Target, a DUF3842 family protein from Spirochaetota: MKTAIVIIDGMGGGIGVQLVGRVKEICGNAEVIAIGTNAVAAERMVKAGAHRGAAGENAVRVAAKTASFILGPIGIVIADSMMGEITRVMAEAVLSSPGERILLPLQQEHFFIAGLEALSLARMIDKAMDILKERLEKGSV

Starting design, a 77-residue minibinder: MKTQKEYDELFEKQAKELIKNGTLKEMKPQIDLMENTHGYEYGKSDPKEVAQEKKEFPKGVKAYEKLYKLYEKKKKQ

Co-folded model of the target and the binder:
Amino acid sequence: MKTAIVIIDGMGGGIGVQLVGRVKEICGNAEVIAIGTNAVAAERMVKAGAHRGAAGENAVRVAAKTASFILGPIGIVIADSMMGEITRVMAEAVLSSPGERILLPLQQEHFFIAGLEALSLARMIDKAMDILKERLEKGSV
Amino acid sequence: MKTQKEYDELFEKQAKELIKNGTLKEMKPQIDLMENTHGYEYGKSDPKEVAQEKKEFPKGVKAYEKLYKLYEKKKKQ
């Protein structure tokens, strides 16, 4: 069975676009599935190279059930984040997934993660890719 | 459901409102949100990534960069 890497983003999809590009570079045999909280984010991620894309609450719920890995900004597990685009149903579906979650700990309003080292966005993405590589190697290809 | 143009105008409006009337406390969360939204950090990210985002959201990106510059200026005061 092919590894399914689900990338979830909302708003303008900018982080998701970068994640799609980076995952495609390191995981040639994986299927990259892009899910937007909205159609603009989903379309942009597909244009960036995702193999399939969909948008909406039910798309997140369905894709999360079959994901080997879920990647995205930490907001995808925080209800009402992304200006309300992340619903409680979406956050629950991501957290309930049998797949592994690799989340970028981006700055959130009134939300602090103790012990977190201050990193640039590019460095957070690099570290997320390192984690993905290690987990893919451990799980055997 | 918003179109890409409607998102661009929303991103622009959010930044412009803070440029006009915002405090440092209000600006920082919006800057963080816009870095997440556009997937780049002003002055730090790869120019090719920035150029792509400007193509997709020209009004929003322009306003974000202006807000960032104003924030940095005010922070030094």
């Amino acid at each position: 069975m092919k590894t399914a890497i689900v990338i979830i983003d909302g708003m303008g999809g900018g982080i998701g676009v970068q994640l799609v590009g980076r995952v495609k570079e390191i995981c040639g045999n994986a299927e990259v599935i892009a899910i937007g909280t909205n159609a603009v984010a989903a379309e942009r991620m597909v244009k960036a190279g995702a193999h399939r894309g969909a948008a909406g609450e039910n798309a997140v719920r369905v894709a999360a059930k079959t994901a080997s890995f879920i990647l995205g900004p930490i907001g995808i597990v925080i209800a009402d984040s992304m200006m309300g685009e992340i619903t409680r149903v979406m956050a629950e579906a991501v957290l309930s997934s049998p797949g592994e979650r690799i989340l970028l700990p981006l700055q959130q309003e009134h939300f602090f993660i103790a012990g977190l080292e201050a990193l640039s966005l590019a460095r957070m993405i690099d570290k997320a890719m390192d984690i993905l590589k290690e987990r893919l190697e451990k799980g055997s290809v | 459901m918003k179109t890409q143009k409607e998102y661009d105008e929303l991103f622009e409006k959010q930044a412009k409102e803070l440029i006009k009337n915002g405090t440092l406390k209000e600006m920082k969360p919006q800057i963080d949100l816009m870095e997440n939204t556009h997937g780049y950090e002003y002055g730090k990210s790869d120019p090719k990534e920035v150029a792509q985002e400007k193509k997709e959201f020209p009004k929003g990106v322009k306003a974000y960069e202006k807000l960032y510059k104003l924030y940095e200026k005010k922070k030094k005061q």

The site on the target includes a loop from Met11 to Gly13 and the following helix, which carries Gly14, Ile15 and Gln18. Other target helices supply Val40, Arg44 and Leu121, while loops supply Asn38, Met83, Glu85, Leu106 to Glu109, and Ser120. All structures and binding effects here are computed predictions, not experimental findings. Each variant makes one change to the parent, the best binder up to that point.

## Variant 1: Thr37

Problem: Binder Thr37, in helix 2, forms a backbone-to-backbone hydrogen bond with target Gly14. Is p.Thr37Ala a gain, a loss or a wash?

Solution: A predicted gain, and the change is carried forward. Ala37 keeps the bond and settles against target Met11. Binder Glu56 gains a salt bridge to target Arg44, while binder Phe11 leaves target Gly12. A small side chain probably fits better where the backbones meet.

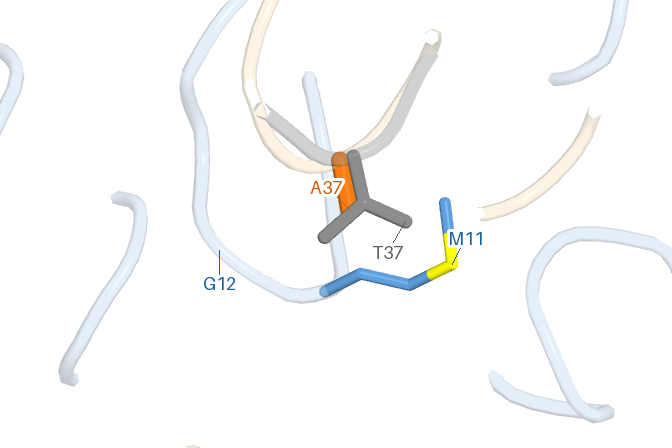
The p.Thr37Ala change, with the old side chain gray, the new one orange, and target Met11 and Gly12 blue. In every panel, a dashed line is a polar contact in that particular model; a bond that most other predictions lack is treated as absent in the text.

## Variant 2: Leu33

Problem: Binder Leu33, in helix 2, lies against target Met11 and Met83. Does p.Leu33Met compromise binding?

Solution: No, predicted binding is intact, and the parent stays. Met33 touches the same pair, suggesting that either hydrophobic side chain serves.

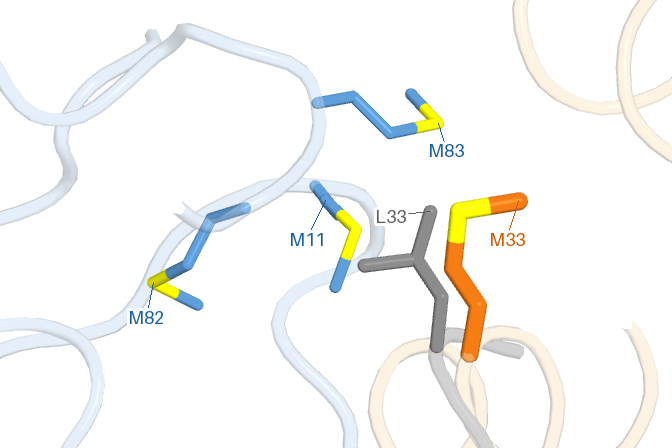
The p.Leu33Met change beside target Met11, Met82 and Met83.

## Variant 3: Phe11

Problem: Binder Phe11, in helix 1, rests on target Met83. Does p.Phe11Val disrupt association?

Solution: Yes, modelled association is severely disrupted, so Phe11 stays. The variant cannot be reliably placed on the target. Valine may be too short to fill the ring's space.

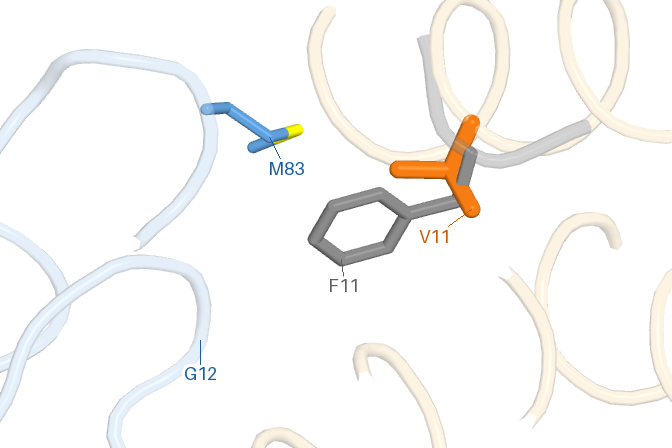
The p.Phe11Val variant laid onto the parent's pose, with target Gly12 and Met83.

## Variant 4: His38

Problem: Binder His38, in helix 2, grazes target Gly14 and Gln18. True or false: p.His38Phe strengthens binding?

Solution: True, predicted binding improves, and this becomes the parent. Phe38 only brushes target Gly14, but binder Tyr7, Asn36 and Glu49 pick up contacts with target Met83, Met11 and Gln18, respectively. Binder Glu56 loses its salt bridge. The benefit may be indirect, through a shift in how the binder sits.

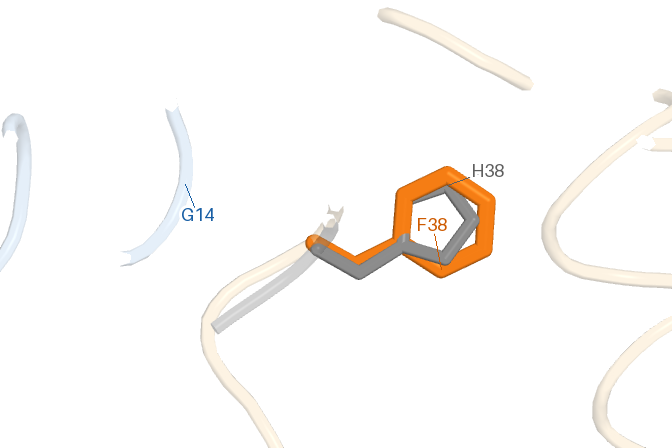
The p.His38Phe change beside target Gly14.

## Variant 5: Asp32

Problem: Binder Asp32, in helix 2, contacts target Gln107. Is p.Asp32Lys likely to hurt the interaction?

Solution: Yes, it is predicted to hurt, and Asp32 stays. Lys32 still meets target Gln107, so the contacts do not explain the loss. The reversed charge or extra length may be responsible.

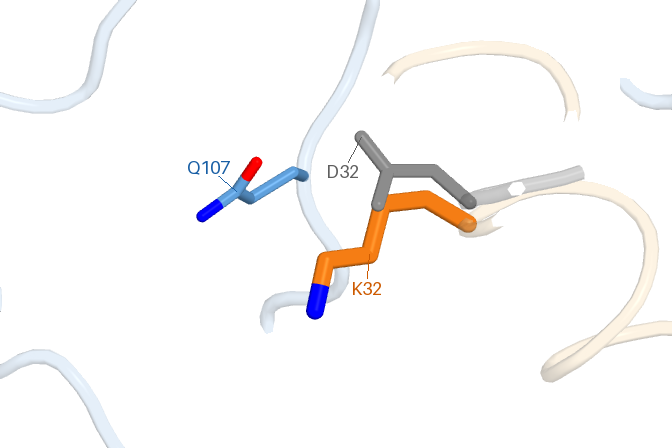
The p.Asp32Lys change beside target Gln107.

## Variant 6: Asn36

Problem: Binder Asn36, in helix 2, sits against target Met11 and Leu106. A quick check on p.Asn36Ile: gain, loss or wash?

Solution: A large predicted loss, so Asn36 stays. Ile36 keeps both contacts and adds target Ile15, but more contact need not mean a better fit. Its branched, nonpolar side chain may sit poorly in a space that suits an amide.

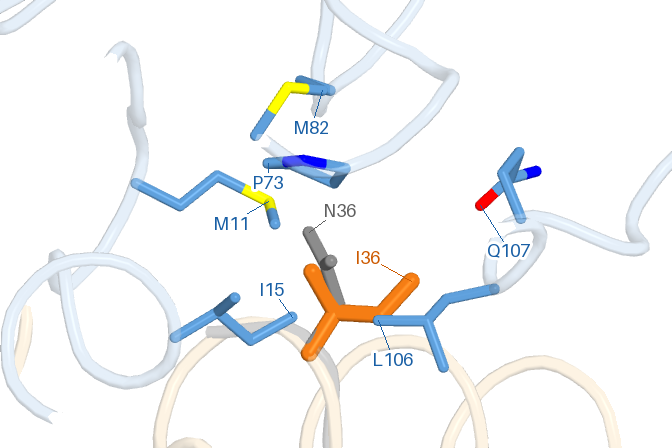
The p.Asn36Ile change among target Met11, Ile15, Pro73, Met82, Leu106 and Gln107.

## Variant 7: Glu53

Problem: Binder Glu53, in helix 3, forms a salt bridge with target Arg44. Does p.Glu53Gln compromise binding?

Solution: Yes, predicted binding is compromised, and the change is dropped. Gln53 hydrogen-bonds to target Arg44, but a neutral amide probably cannot replace the attraction between opposite charges.

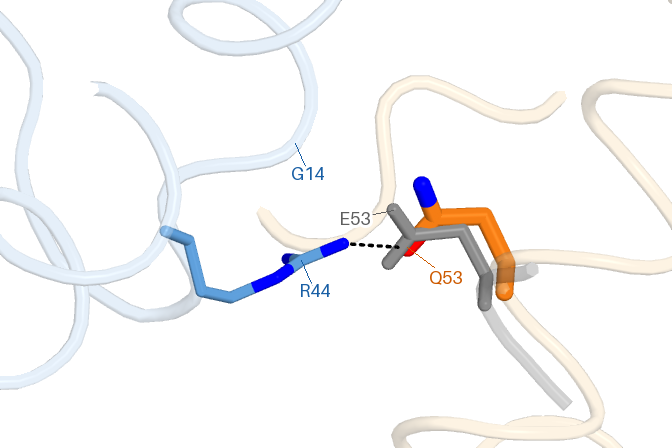
The p.Glu53Gln change beside target Gly14 and Arg44.

## Variant 8: Glu53

Problem: The parent still pairs its Glu53 with target Arg44. Does p.Glu53Trp disrupt association?

Solution: Yes, computed association is far weaker, and Glu53 stays. No dependable bound structure emerges. Tryptophan removes the charge and adds bulk, which may explain why it costs more than glutamine.

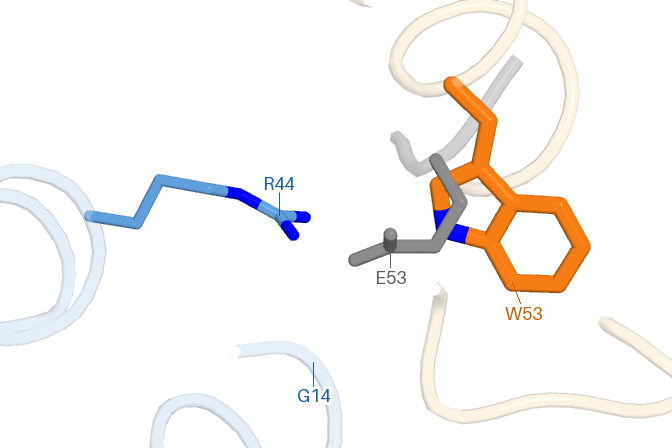
The p.Glu53Trp change beside target Gly14 and Arg44.

## Variant 9: Glu49

Problem: Binder Glu49, in helix 3, leans on target Gln18. True or false: p.Glu49Ile strengthens binding?

Solution: True, modelled binding improves, and Ile49 joins the parent. It touches the same glutamine. Since glutamate makes no salt bridge to the target here, isoleucine may supply the packing without the cost of partly burying a charge.

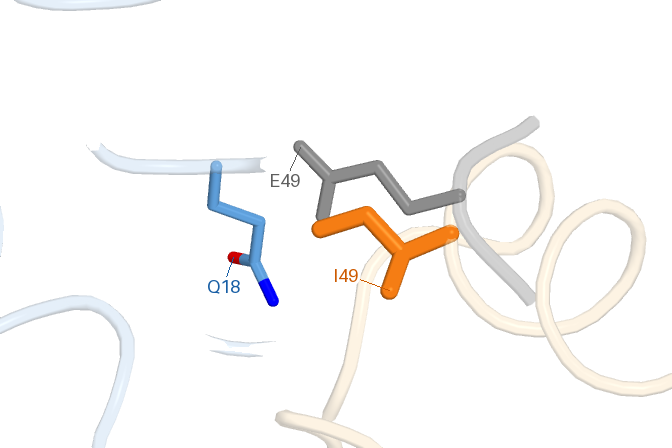
The p.Glu49Ile change beside target Gln18.

## Variant 10: Thr3

Problem: Binder Thr3, in the N-terminal loop, skims target Val40. Could you say whether p.Thr3Ser is likely to hurt?

Solution: The predicted interaction stays about the same, and the parent is kept. Ser3 makes equally faint contact, so threonine's methyl group probably contributes little.

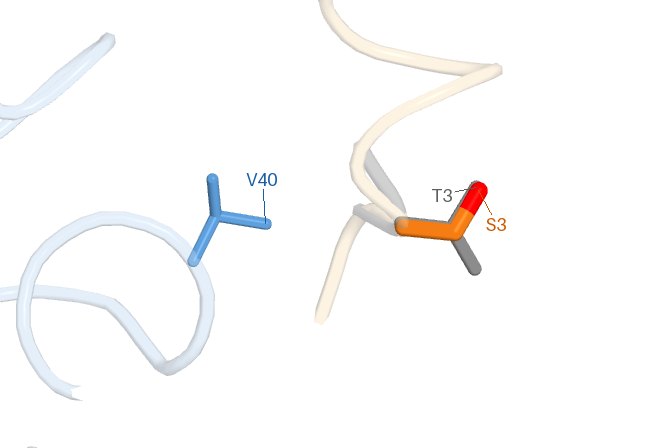
The p.Thr3Ser change beside target Val40.

## Variant 11: Phe38

Problem: In the current parent, Phe38 of helix 2 lightly touches target Gly14 and Gln18. Is p.Phe38Tyr a gain, a loss or a wash?

Solution: A predicted wash, so Phe38 stays. Tyr38 grazes the same residues, though binder Tyr7 loses contact with target Met83. There appears to be room for a hydroxyl but no reward for it.

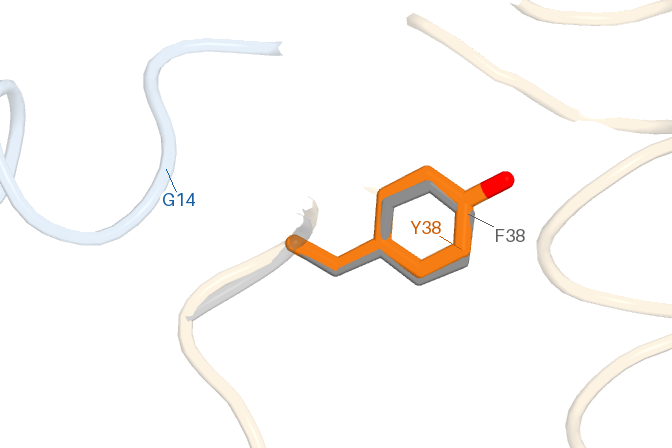
The p.Phe38Tyr change beside target Gly14.

## Variant 12: Ala37

Problem: Binder Ala37, in helix 2, touches target Met11 and shares a backbone hydrogen bond with target Gly14. Does p.Ala37Val compromise binding?

Solution: Yes, computed binding weakens, and Ala37 stays. Val37 keeps both interactions, but binder Tyr7 and Asn36 part from target Met83 and Met11, respectively. Binder Glu41 also loses its hydrogen bond to the backbone of target Leu121. Valine, like threonine, branches near the backbone and may wedge the surfaces apart.

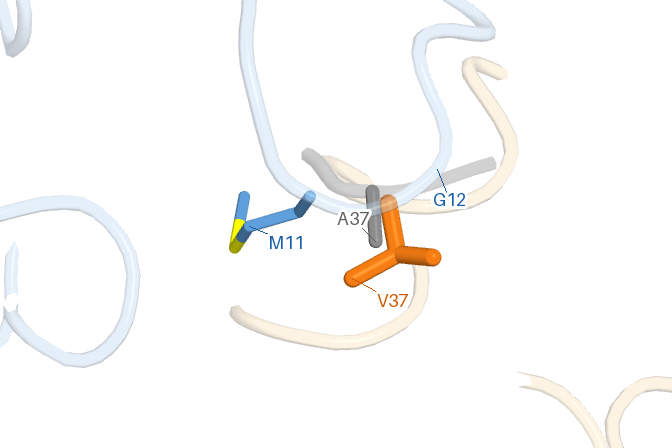
The p.Ala37Val change beside target Met11 and Gly12.

## Variant 13: Glu26

Problem: Binder Glu26, in helix 2, has no lasting contact with the target. Does p.Glu26Gln disrupt association?

Solution: No, predicted association is essentially unaffected, and the parent stands. Gln26 also finds no partner, so this charge probably matters little to the interface.

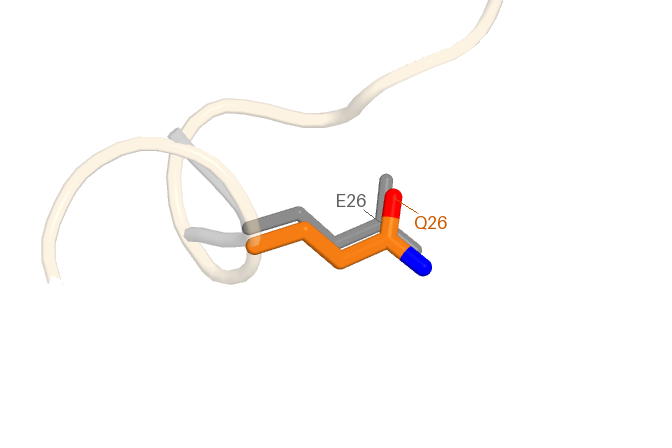
The p.Glu26Gln change, with no target residue near enough to draw.

## Variant 14: Tyr40

Problem: Binder Tyr40, in the loop after helix 2, just reaches target Leu121. True or false: p.Tyr40Val strengthens binding?

Solution: True, predicted binding improves, and the change is kept. Binder Val40 makes similarly marginal contact with target Leu121, so the contacts leave the gain unexplained.

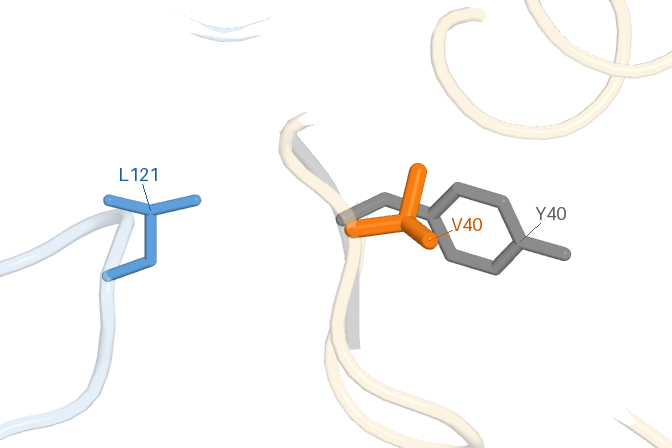
The p.Tyr40Val change beside target Leu121.

## Variant 15: Leu10

Problem: Binder Leu10, in helix 1, lies against target Met83. Is p.Leu10Phe likely to hurt the interaction?

Solution: No, the interaction is expected to stay much the same, and Leu10 remains. Phe10 keeps the contact, and binder Phe11 gains one with target Met11. Leucine seems to provide enough hydrophobic surface already.

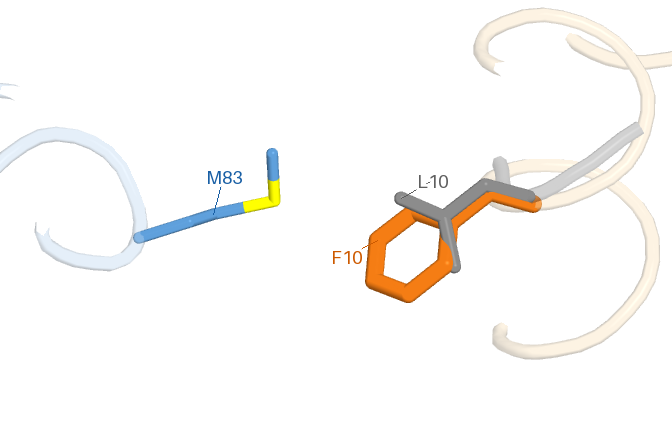
The p.Leu10Phe change beside target Met83.

## Variant 16: Phe57

Problem: Binder Phe57, in the loop after helix 3, rests against target Gly12 and Arg44. A quick check on p.Phe57Thr: gain, loss or wash?

Solution: A predicted loss, so Phe57 stays. Thr57 makes no persistent contact with the target, probably because it lacks the ring's reach and broad face.

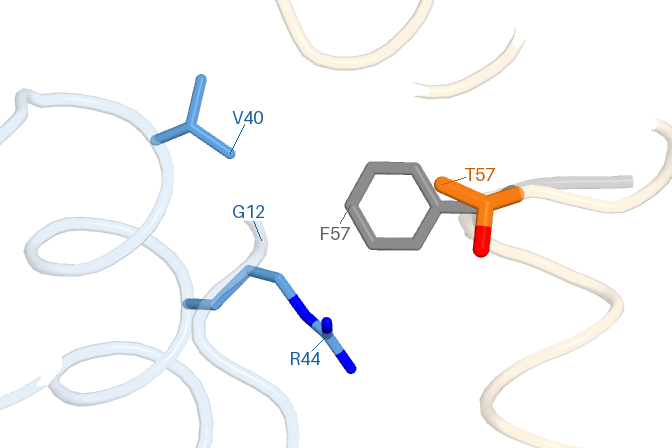
The p.Phe57Thr change beside target Gly12, Val40 and Arg44.

## Variant 17: Glu53

Problem: The parent now carries Ile49 and Val40, and its Glu53 still forms a salt bridge with target Arg44. Does p.Glu53Gln compromise binding in this setting?

Solution: Yes, modelled binding is again compromised, and Glu53 stays. A hydrogen bond replaces the bridge, and a new contact between binder Phe11 and target Met11 does not make up the difference. Charge again appears to matter.

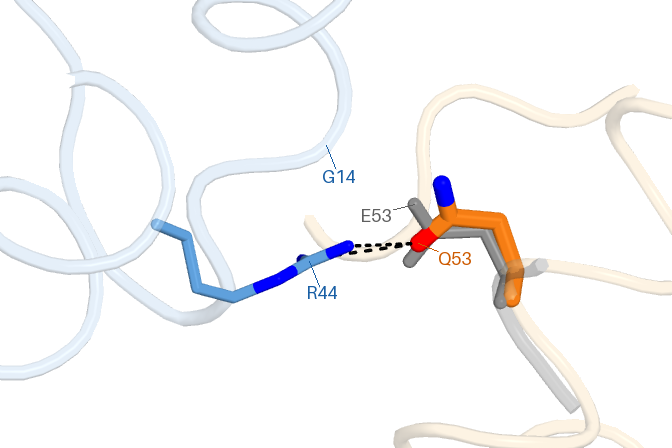
The p.Glu53Gln change with target Gly14 and Arg44.

## What the predictions favor

The best design combines p.Thr37Ala, p.His38Phe, p.Tyr40Val and p.Glu49Ile. It is predicted to bind far better than the start, with a confidently modelled interface.

Its sequence: MKTQKEYDELFEKQAKELIKNGTLKEMKPQIDLMENAFGVEYGKSDPKIVAQEKKEFPKGVKAYEKLYKLYEKKKKQ

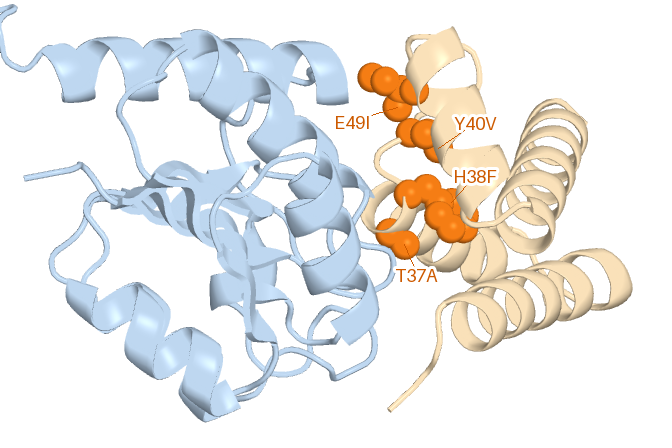
The whole final complex, with the target pale blue, the binder pale orange, and side chains that differ from the start as orange spheres.

The predictions favor a binder that covers target Met11 and Met83 with sizeable hydrophobic side chains, here Tyr7, Leu10, Phe11 and Leu33. Binder Tyr7 also hydrogen-bonds to target Asn38 and Glu85. Alanine suits binder position 37, whose backbone bonds to target Gly13 and Gly14 in the best design. Target Arg44 is best met by a negative charge at binder position 53 and an aromatic ring at 57.

Elsewhere on the binder, the predictions favor Asp32, Asn36, phenylalanine or tyrosine at 38, valine at 40 and isoleucine at 49, while conservative changes at 3 and 26 make little difference. They argue against shrinking the rings at 11 or 57, placing threonine or valine at 37 or isoleucine at 36, putting lysine at 32, and removing the charge at 53.